Designing a nanobody against a DUF938 protein

A proline at the start of a short helix sits in the middle of this site, on a DUF938 domain-containing protein from Rhodobacterales. The structures and binding effects described here all come from computer prediction, and none is a measurement.

Target: MKKPLILPDSPHLKDQTGDGRLHAPSAARNQEPIAEVLAQILPERGDVLELASGTGQHICAFAARWPDLTWQPSDVEDDRLDSVGAWGREAKLANLREAIRLDAVGGWDALGKTYDFIYVVNLLHLISDDQAAAVLSGMAGALSPGGQVMIYGPFSDNSAFRSEGDASFHSSLQSQDPEIGYKDSQWVLSRLEAAGLKDLSERQMPANNLILYAVKSSCS

Starting nanobody: QVQLQESGGGLVEAGGSLRLSCLGSGLDLALYDVGWFRQAPGKEREFVASIDLRDGSTNYADSVKGRFTISRDNAKNTVYLQMSSLKPEDTAVYYCAGDRGMIAAVWGQGTQVTVSS

The predicted pose of the binder on its target:
Amino acid sequence: MKKPLILPDSPHLKDQTGDGRLHAPSAARNQEPIAEVLAQILPERGDVLELASGTGQHICAFAARWPDLTWQPSDVEDDRLDSVGAWGREAKLANLREAIRLDAVGGWDALGKTYDFIYVVNLLHLISDDQAAAVLSGMAGALSPGGQVMIYGPFSDNSAFRSEGDASFHSSLQSQDPEIGYKDSQWVLSRLEAAGLKDLSERQMPANNLILYAVKSSCS
Amino acid sequence: QVQLQESGGGLVEAGGSLRLSCLGSGLDLALYDVGWFRQAPGKEREFVASIDLRDGSTNYADSVKGRFTISRDNAKNTVYLQMSSLKPEDTAVYYCAGDRGMIAAVWGQGTQVTVSS
Repeated sequence: MKKPLILPDSPHLKDQTGDGRLHAPSAARNQEPIAEVLAQILPERGDVLELASGTGQHICAFAARWPDLTWQPSDVEDDRLDSVGAWGREAKLANLREAIRLDAVGGWDALGKTYDFIYVVNLLHLISDDQAAAVLSGMAGALSPGGQVMIYGPFSDNSAFRSEGDASFHSSLQSQDPEIGYKDSQWVLSRLEAAGLKDLSERQMPANNLILYAVKSSCS
Repeated sequence: QVQLQESGGGLVEAGGSLRLSCLGSGLDLALYDVGWFRQAPGKEREFVASIDLRDGSTNYADSVKGRFTISRDNAKNTVYLQMSSLKPEDTAVYYCAGDRGMIAAVWGQGTQVTVSS
């Protein structure tokens, strides 16, 4: 299998402070635009699950901003789990849980609880259609009644790329692994609807990204 | 070997200008979101500027808006940070970094910028 274009963190920066915190430029750039949407949709209280937490920059910043919510980071890679832990120790936040190892494709049975808000940033274009479907199904299944799902990233729209840069990035991803690449926003929304979610919507975000959103019914 | 190398740092008087360069080796920076960050002694690393791989849109920290410009030259596999109207509080080690959609970042070693009053 061709790997995504994953590069090791530079040795010069991995342990500059000796605390293990990793940094990602895209996380720094998109943090505030995402937070502005979260301010409109987050519940006042409840449990929040982040999938593929990456460095941990987002969830630590969000947990600090919304202290009445309990934030659960998750990832599958050891260095990213360690980085999330390092960010959490530095931030000293009572509402940020220790990161858990969660394979968002197939690890949902071991989770053992539901969440009021589940979100993921920049994952779906890096996995196959079948894997993305499994992630969406798992997110929907792990929501509590009335819970919400939010998905941020690049998407195509009705099988058309929304810019030349998006088409180029998609081609680059497929040259590394022909099974990965952009998902269509309508396809994602239809999968969420098929999983029983409602109030489907999308929002334009900077850099031609989208937020895709859905809600689980409050009653059976 | 994949790496990013910053250059162009140095000592400059307040009000002066400097251009930092970030050269990619073993990777195509056109395929990355690229950002500049800085860290002053005893302070947290902070975001300075970024350029998006897909549409070339730029973002700046409020503290540098109007004074700094990020740009990209794909033919040279290089990202620049043009700094003008420099202030002593801009003194820091400047790092460039690239990533692709939250996959692990590649960082340069940093270049020192010192602005004398």

Numbering runs sequentially along each chain, without an antibody scheme. Every mutation is in the binder, and each mutant is built on and compared with the incumbent, the best design so far.

Would D99G hurt the binder's grip? Asp99 in CDR3 rests against the target's Pro25 and Ser26, hydrogen bonding to the serine's side chain and backbone. Yes, predicted binding is much weaker, with no reliable pose. Glycine has no side chain to supply those bonds.

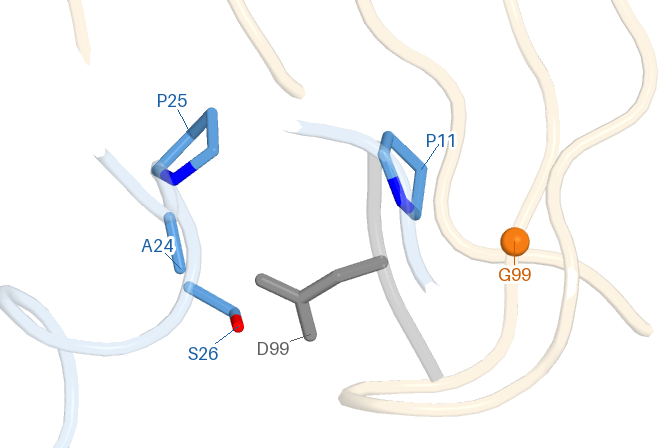
D99G near target Pro25 and Ser26, with the old side chain gray, the new one orange and target residues blue. Here and below, any dashes link polar atoms that lie close in one sampled model; the text goes by what most predictions agree on, which may be fewer bonds.

Does G35E improve binding? Gly35 in CDR1 only grazes the target's Pro25. No, it is a predicted regression, and the placement becomes uncertain. There may be too little room for glutamate.

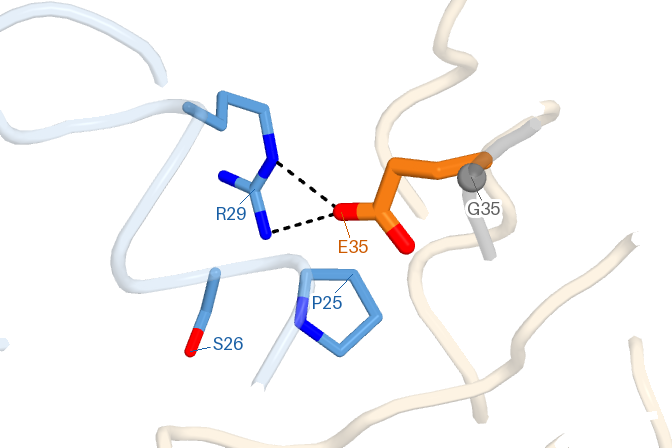
G35E near target Pro25, Ser26 and Arg29.

Is G98D an upgrade? Gly98 in CDR3 also brushes the target's Pro25. No, it is a computed downgrade, without a dependable pose. Aspartate might crowd the proline or strain the loop.

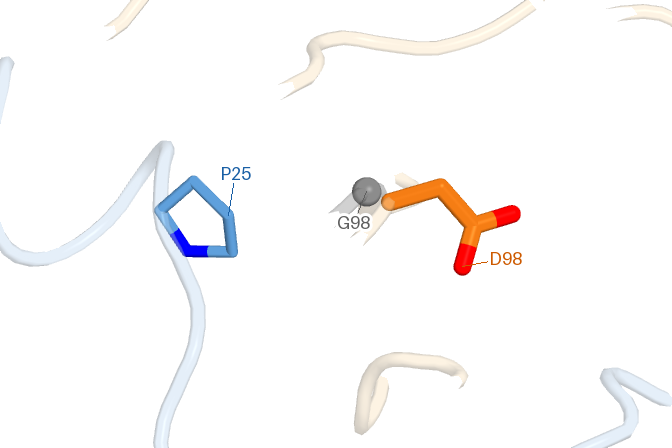
G98D beside target Pro25.

Is D99S worth synthesizing for tighter binding? It replaces the aspartate bonded to the target's Ser26. No, it is expected to bind far worse, and no convincing complex forms. A short, neutral hydroxyl apparently cannot stand in for the carboxylate.

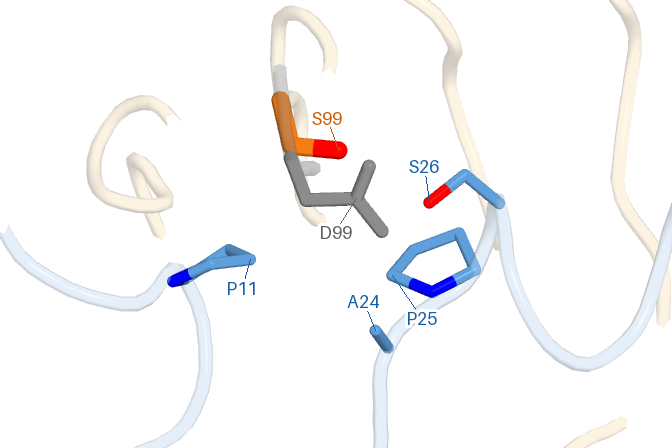
D99S near target Ala24, Pro25 and Ser26.

Would D55N weaken the grip? Asp55 in CDR2 lies against the target's Ala207. No, predicted binding holds about steady. Asparagine keeps that contact, suggesting the charge matters little, and the incumbent stays.

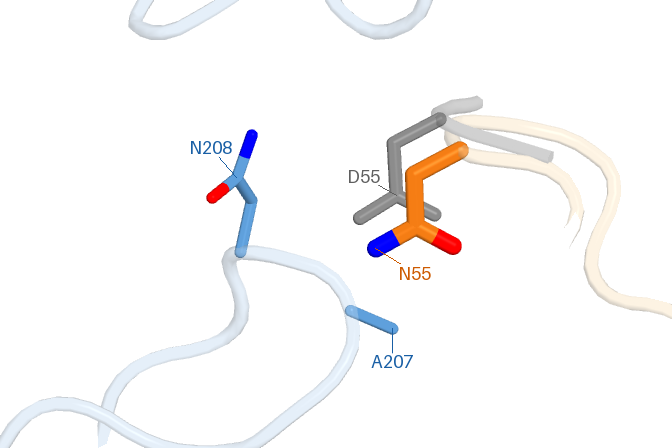
D55N beside target Ala207 and Asn208.

Does R54N represent an improvement? Arg54 in CDR2 forms a salt bridge with the target's Asp166, lies along Gly165 and Phe169, and hydrogen bonds to Asn209 and the Ala207 backbone. No, modelled binding regresses and the pose is unresolved. Asparagine probably lacks the reach and charge for this job.

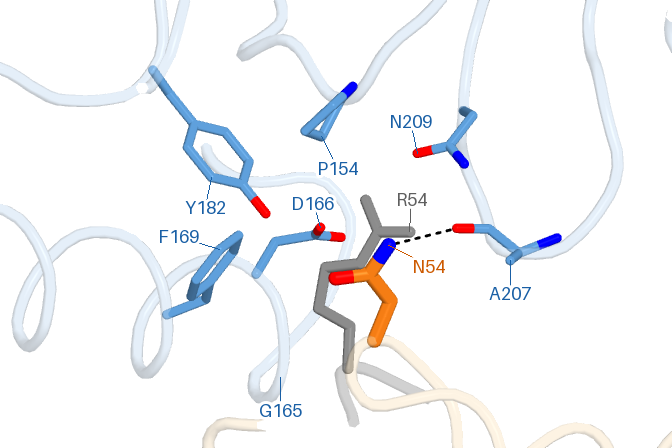
R54N among target Asp166, Phe169, Ala207 and Asn209.

Is S50E an upgrade? Ser50 in CDR2 makes slight contact with the target's Arg29. No, the prediction is a downgrade, with no trustworthy pose. Glutamate could in principle pair with arginine, but may not fit here.

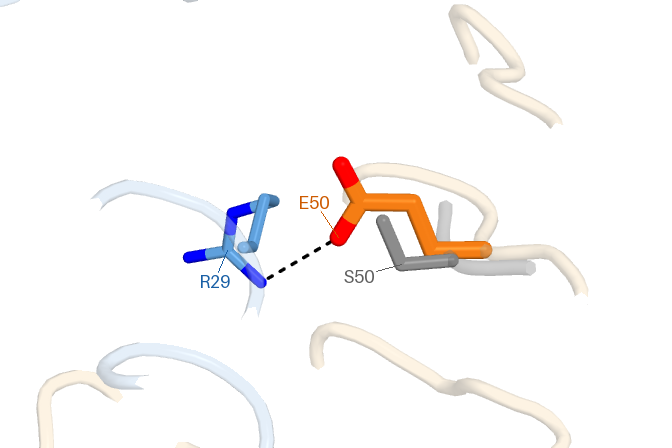
S50E beside target Arg29.

Is L31M worth making? Leu31 in CDR1 leans on the target's Ser172. Yes, likely so: predicted binding improves, and this becomes the incumbent. Methionine also reaches the target's Ser168 and Phe169, perhaps because its flexible chain follows the helix surface better.

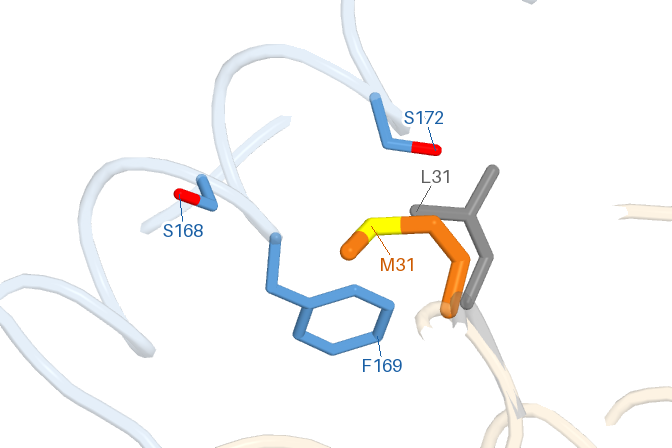
L31M with target Ser168, Phe169 and Ser172.

Would D99T hurt binding? The incumbent's Asp99 still grips the target's Pro25 and Ser26. Yes, the computed loss is large, and no pose is credible. Like glycine and serine, threonine lacks the carboxylate that seems to secure the start of this helix.

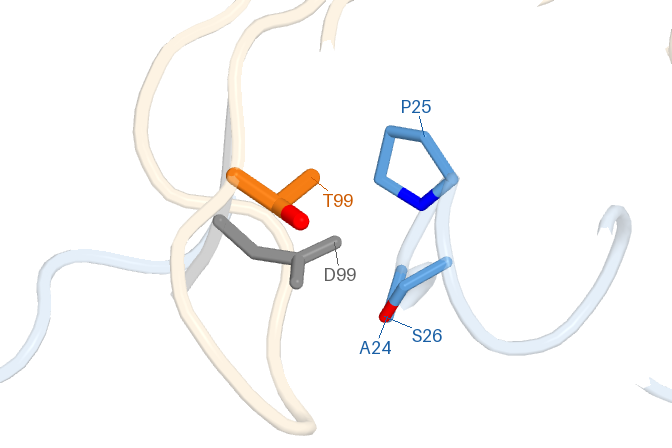
D99T near target Ala24, Pro25 and Ser26.

Does G35Y make a better binder? The glycine it replaces just meets the target's Pro25. No, it is a severe predicted regression, without a settled pose. Together with the glutamate result, this suggests a space too tight for large side chains.

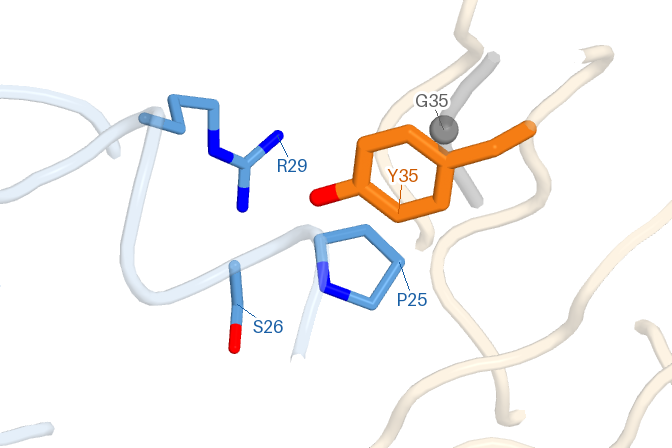
G35Y near target Pro25, Ser26 and Arg29.

Is Y32S an upgrade? Tyr32 in CDR1 has no lasting contact with the target. Yes, it is a large predicted upgrade and the new incumbent. Ser32 packs against the target's Phe169, and the binder's Ala30 reaches Ser172, while its Met31 and Leu53 give up contacts with that helix. Removing the bulky ring may let CDR1 settle more comfortably.

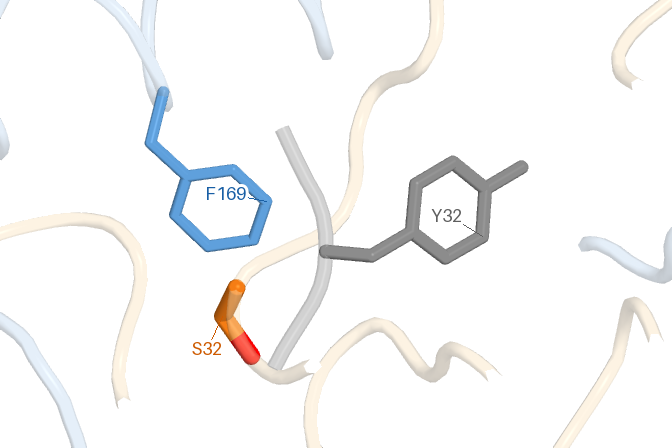
Y32S beside target Phe169.

Is A97L+D99F worth synthesizing? In CDR3, Ala97 skims the target's Pro25, and Asp99 bonds to Ser26. No, it is expected to bind far worse, and its placement is unreliable. Losing Asp99 could suffice, given the earlier mutants, so leucine's part is unknown.

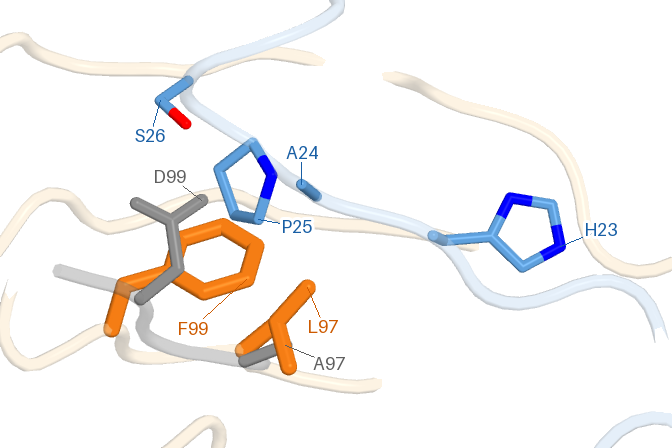
A97L+D99F laid onto the earlier design's pose, near target His23, Pro25 and Ser26.

Would G101L+A104Y hurt the grip? Both CDR3 residues hydrogen bond through their backbones, Gly101 to the target's Ser26 and Asn122, and Ala104 to the His23 backbone. Yes, modelled binding weakens sharply. Leu101 touches the target's Pro8 and Leu126, and Tyr104 touches Leu13 and Arg80, but the backbone bonds are gone. The new packing seems poor compensation.

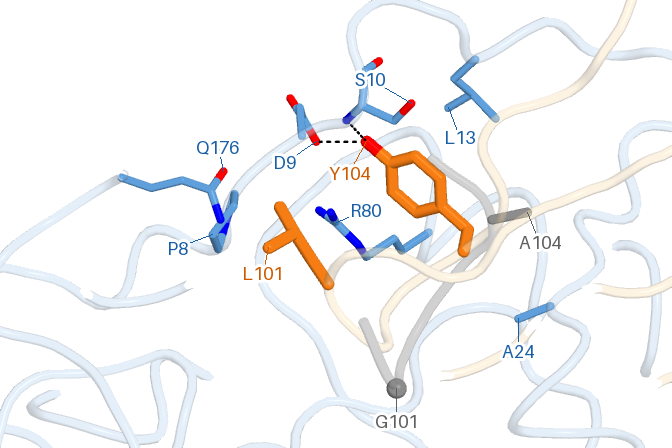
G101L+A104Y near target Pro8, Leu13 and Arg80.

Does R100I+A105S improve binding? In CDR3, Arg100 rests on the target's Leu126 and bonds through its backbone to His125, while Ala105 grazes Ser10, His12 and Leu13. No, it is a predicted regression. The binder shifts, Ile100 finds no stable partner, and Ser105 bonds to the target's His23 backbone. Losing the arginine's contacts may be the cost, but neither mutation is tested alone.

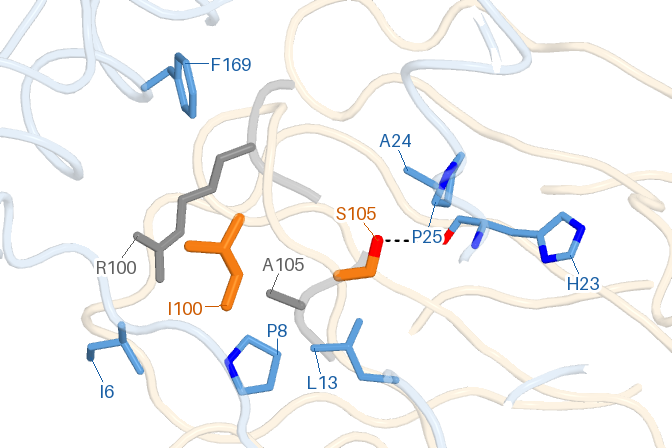
R100I+A105S near target Leu13, His23 and Pro25.

Is A104Y by itself an upgrade? Ala104 pairs backbone to backbone with the target's His23. No, it is a steep computed downgrade. The pose moves, Tyr104 lands on the target's Ile6 and Leu7, and the binder's Met102 leaves Leu7 and Leu126. The ring probably cannot fit while the backbone pairing holds.

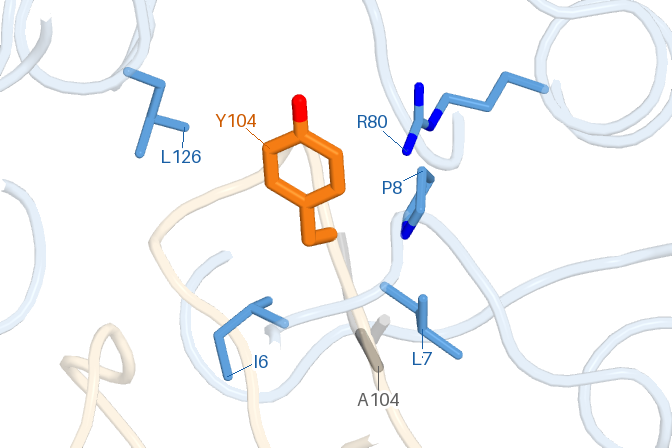
A104Y with the old binder laid onto the new pose, near target Ile6, Leu7 and Pro8.

Is D52N worth making for tighter binding? Asp52 in CDR2 forms a salt bridge with the target's Arg29. Yes, it is predicted to bind better and becomes the incumbent. Asn52 gives up the bridge but packs against both Arg29 and Ala207 of the target. With the binder's Asp33 and Asp55 nearby, shedding a charge may ease repulsion.

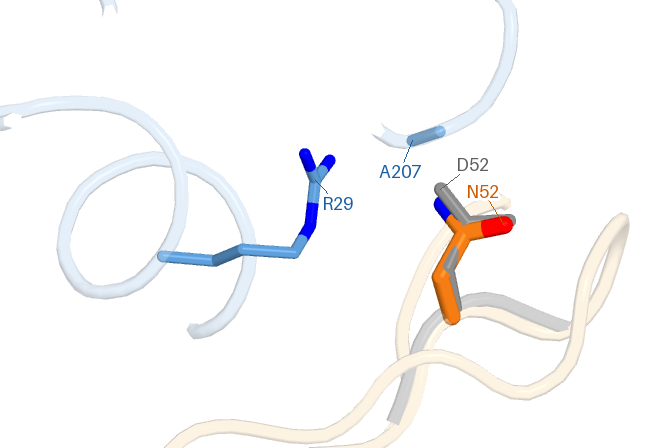
D52N beside target Arg29 and Ala207.

Would D55S+A104G hurt binding? Asp55 now hydrogen bonds to the target's Ala207 backbone, and Ala104 bonds through its backbone to Gln16 and His23. Yes, predicted binding weakens. Ser55 still touches Ala207, though the hydrogen bond passes to the binder's Ser57. Gly104 loses steady contact, and neighboring Ile103 leaves the target's Leu22 and Gly54. Glycine may loosen CDR3, but either mutation could contribute.

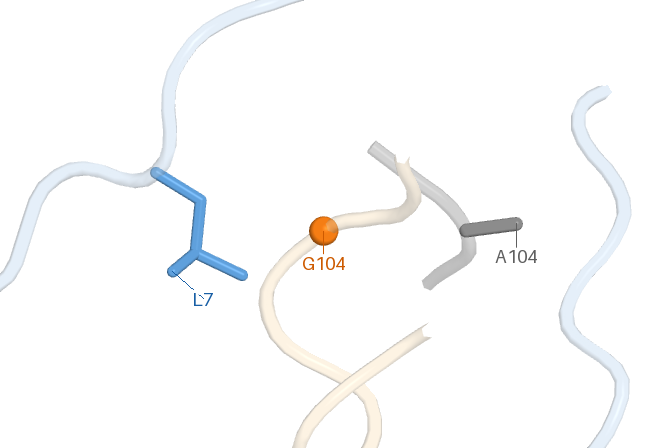
A104G with the old binder laid onto the new pose, near target Leu7.

Does A30V+N59V represent an improvement? Ala30 in CDR1 touches the target's Ser172 and Leu173, while Asn59 in CDR2 rests on Arg29 and bonds to the Ala28 backbone. Yes, it is a predicted improvement and is kept. Val30 covers the target's Phe169 and Ser172, and Val59 stays on Arg29 without the hydrogen bond. The binder's Asp28 gains contact with Gln176, and its Ser50 bonds to the Pro25 backbone. Better nonpolar packing may explain the gain, though neither valine can be credited separately.

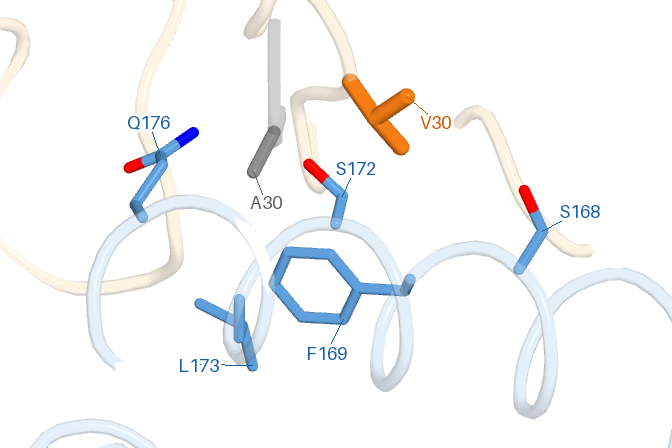
A30V near target Phe169, Ser172 and Leu173.

That mutant, A30V+L31M+Y32S+D52N+N59V relative to the start, is the best overall. It is predicted to bind far better than the starting design, with a confidently modelled interface.

Final nanobody: QVQLQESGGGLVEAGGSLRLSCLGSGLDLVMSDVGWFRQAPGKEREFVASINLRDGSTVYADSVKGRFTISRDNAKNTVYLQMSSLKPEDTAVYYCAGDRGMIAAVWGQGTQVTVSS

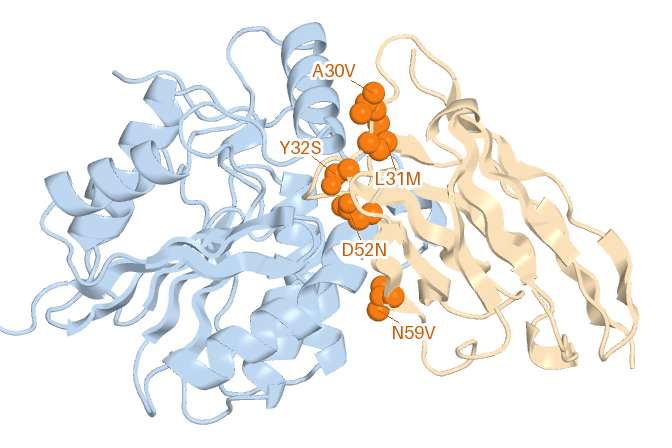
The final complex, with the target pale blue, the binder pale orange and side chains that differ from the start as orange spheres.

So what does this target want? The predictions favor aspartate at binder position 99 against the target's Pro25 and Ser26, and arginine at 54 reaching Asp166. CDR3 does best with Gly101 and Ala104 making backbone bonds, while the binder's nonpolar Met102 and Ile103 pack beside them. Framework residues Phe37 and Trp107 cover the target's His23.

Along the target's Phe169 helix, the predictions favor a compact CDR1, with valine at 30 and serine at 32. Methionine at 31 helps when introduced, although its contacts do not last. Around the target's Arg29, the binder's Asp33 supplies the salt bridge, and neutral residues suit 50, 52 and 59. The models argue against enlarging the binder's Gly35 or Gly98, replacing Asp99 or Arg54, and trading CDR3 backbone bonds for bulk.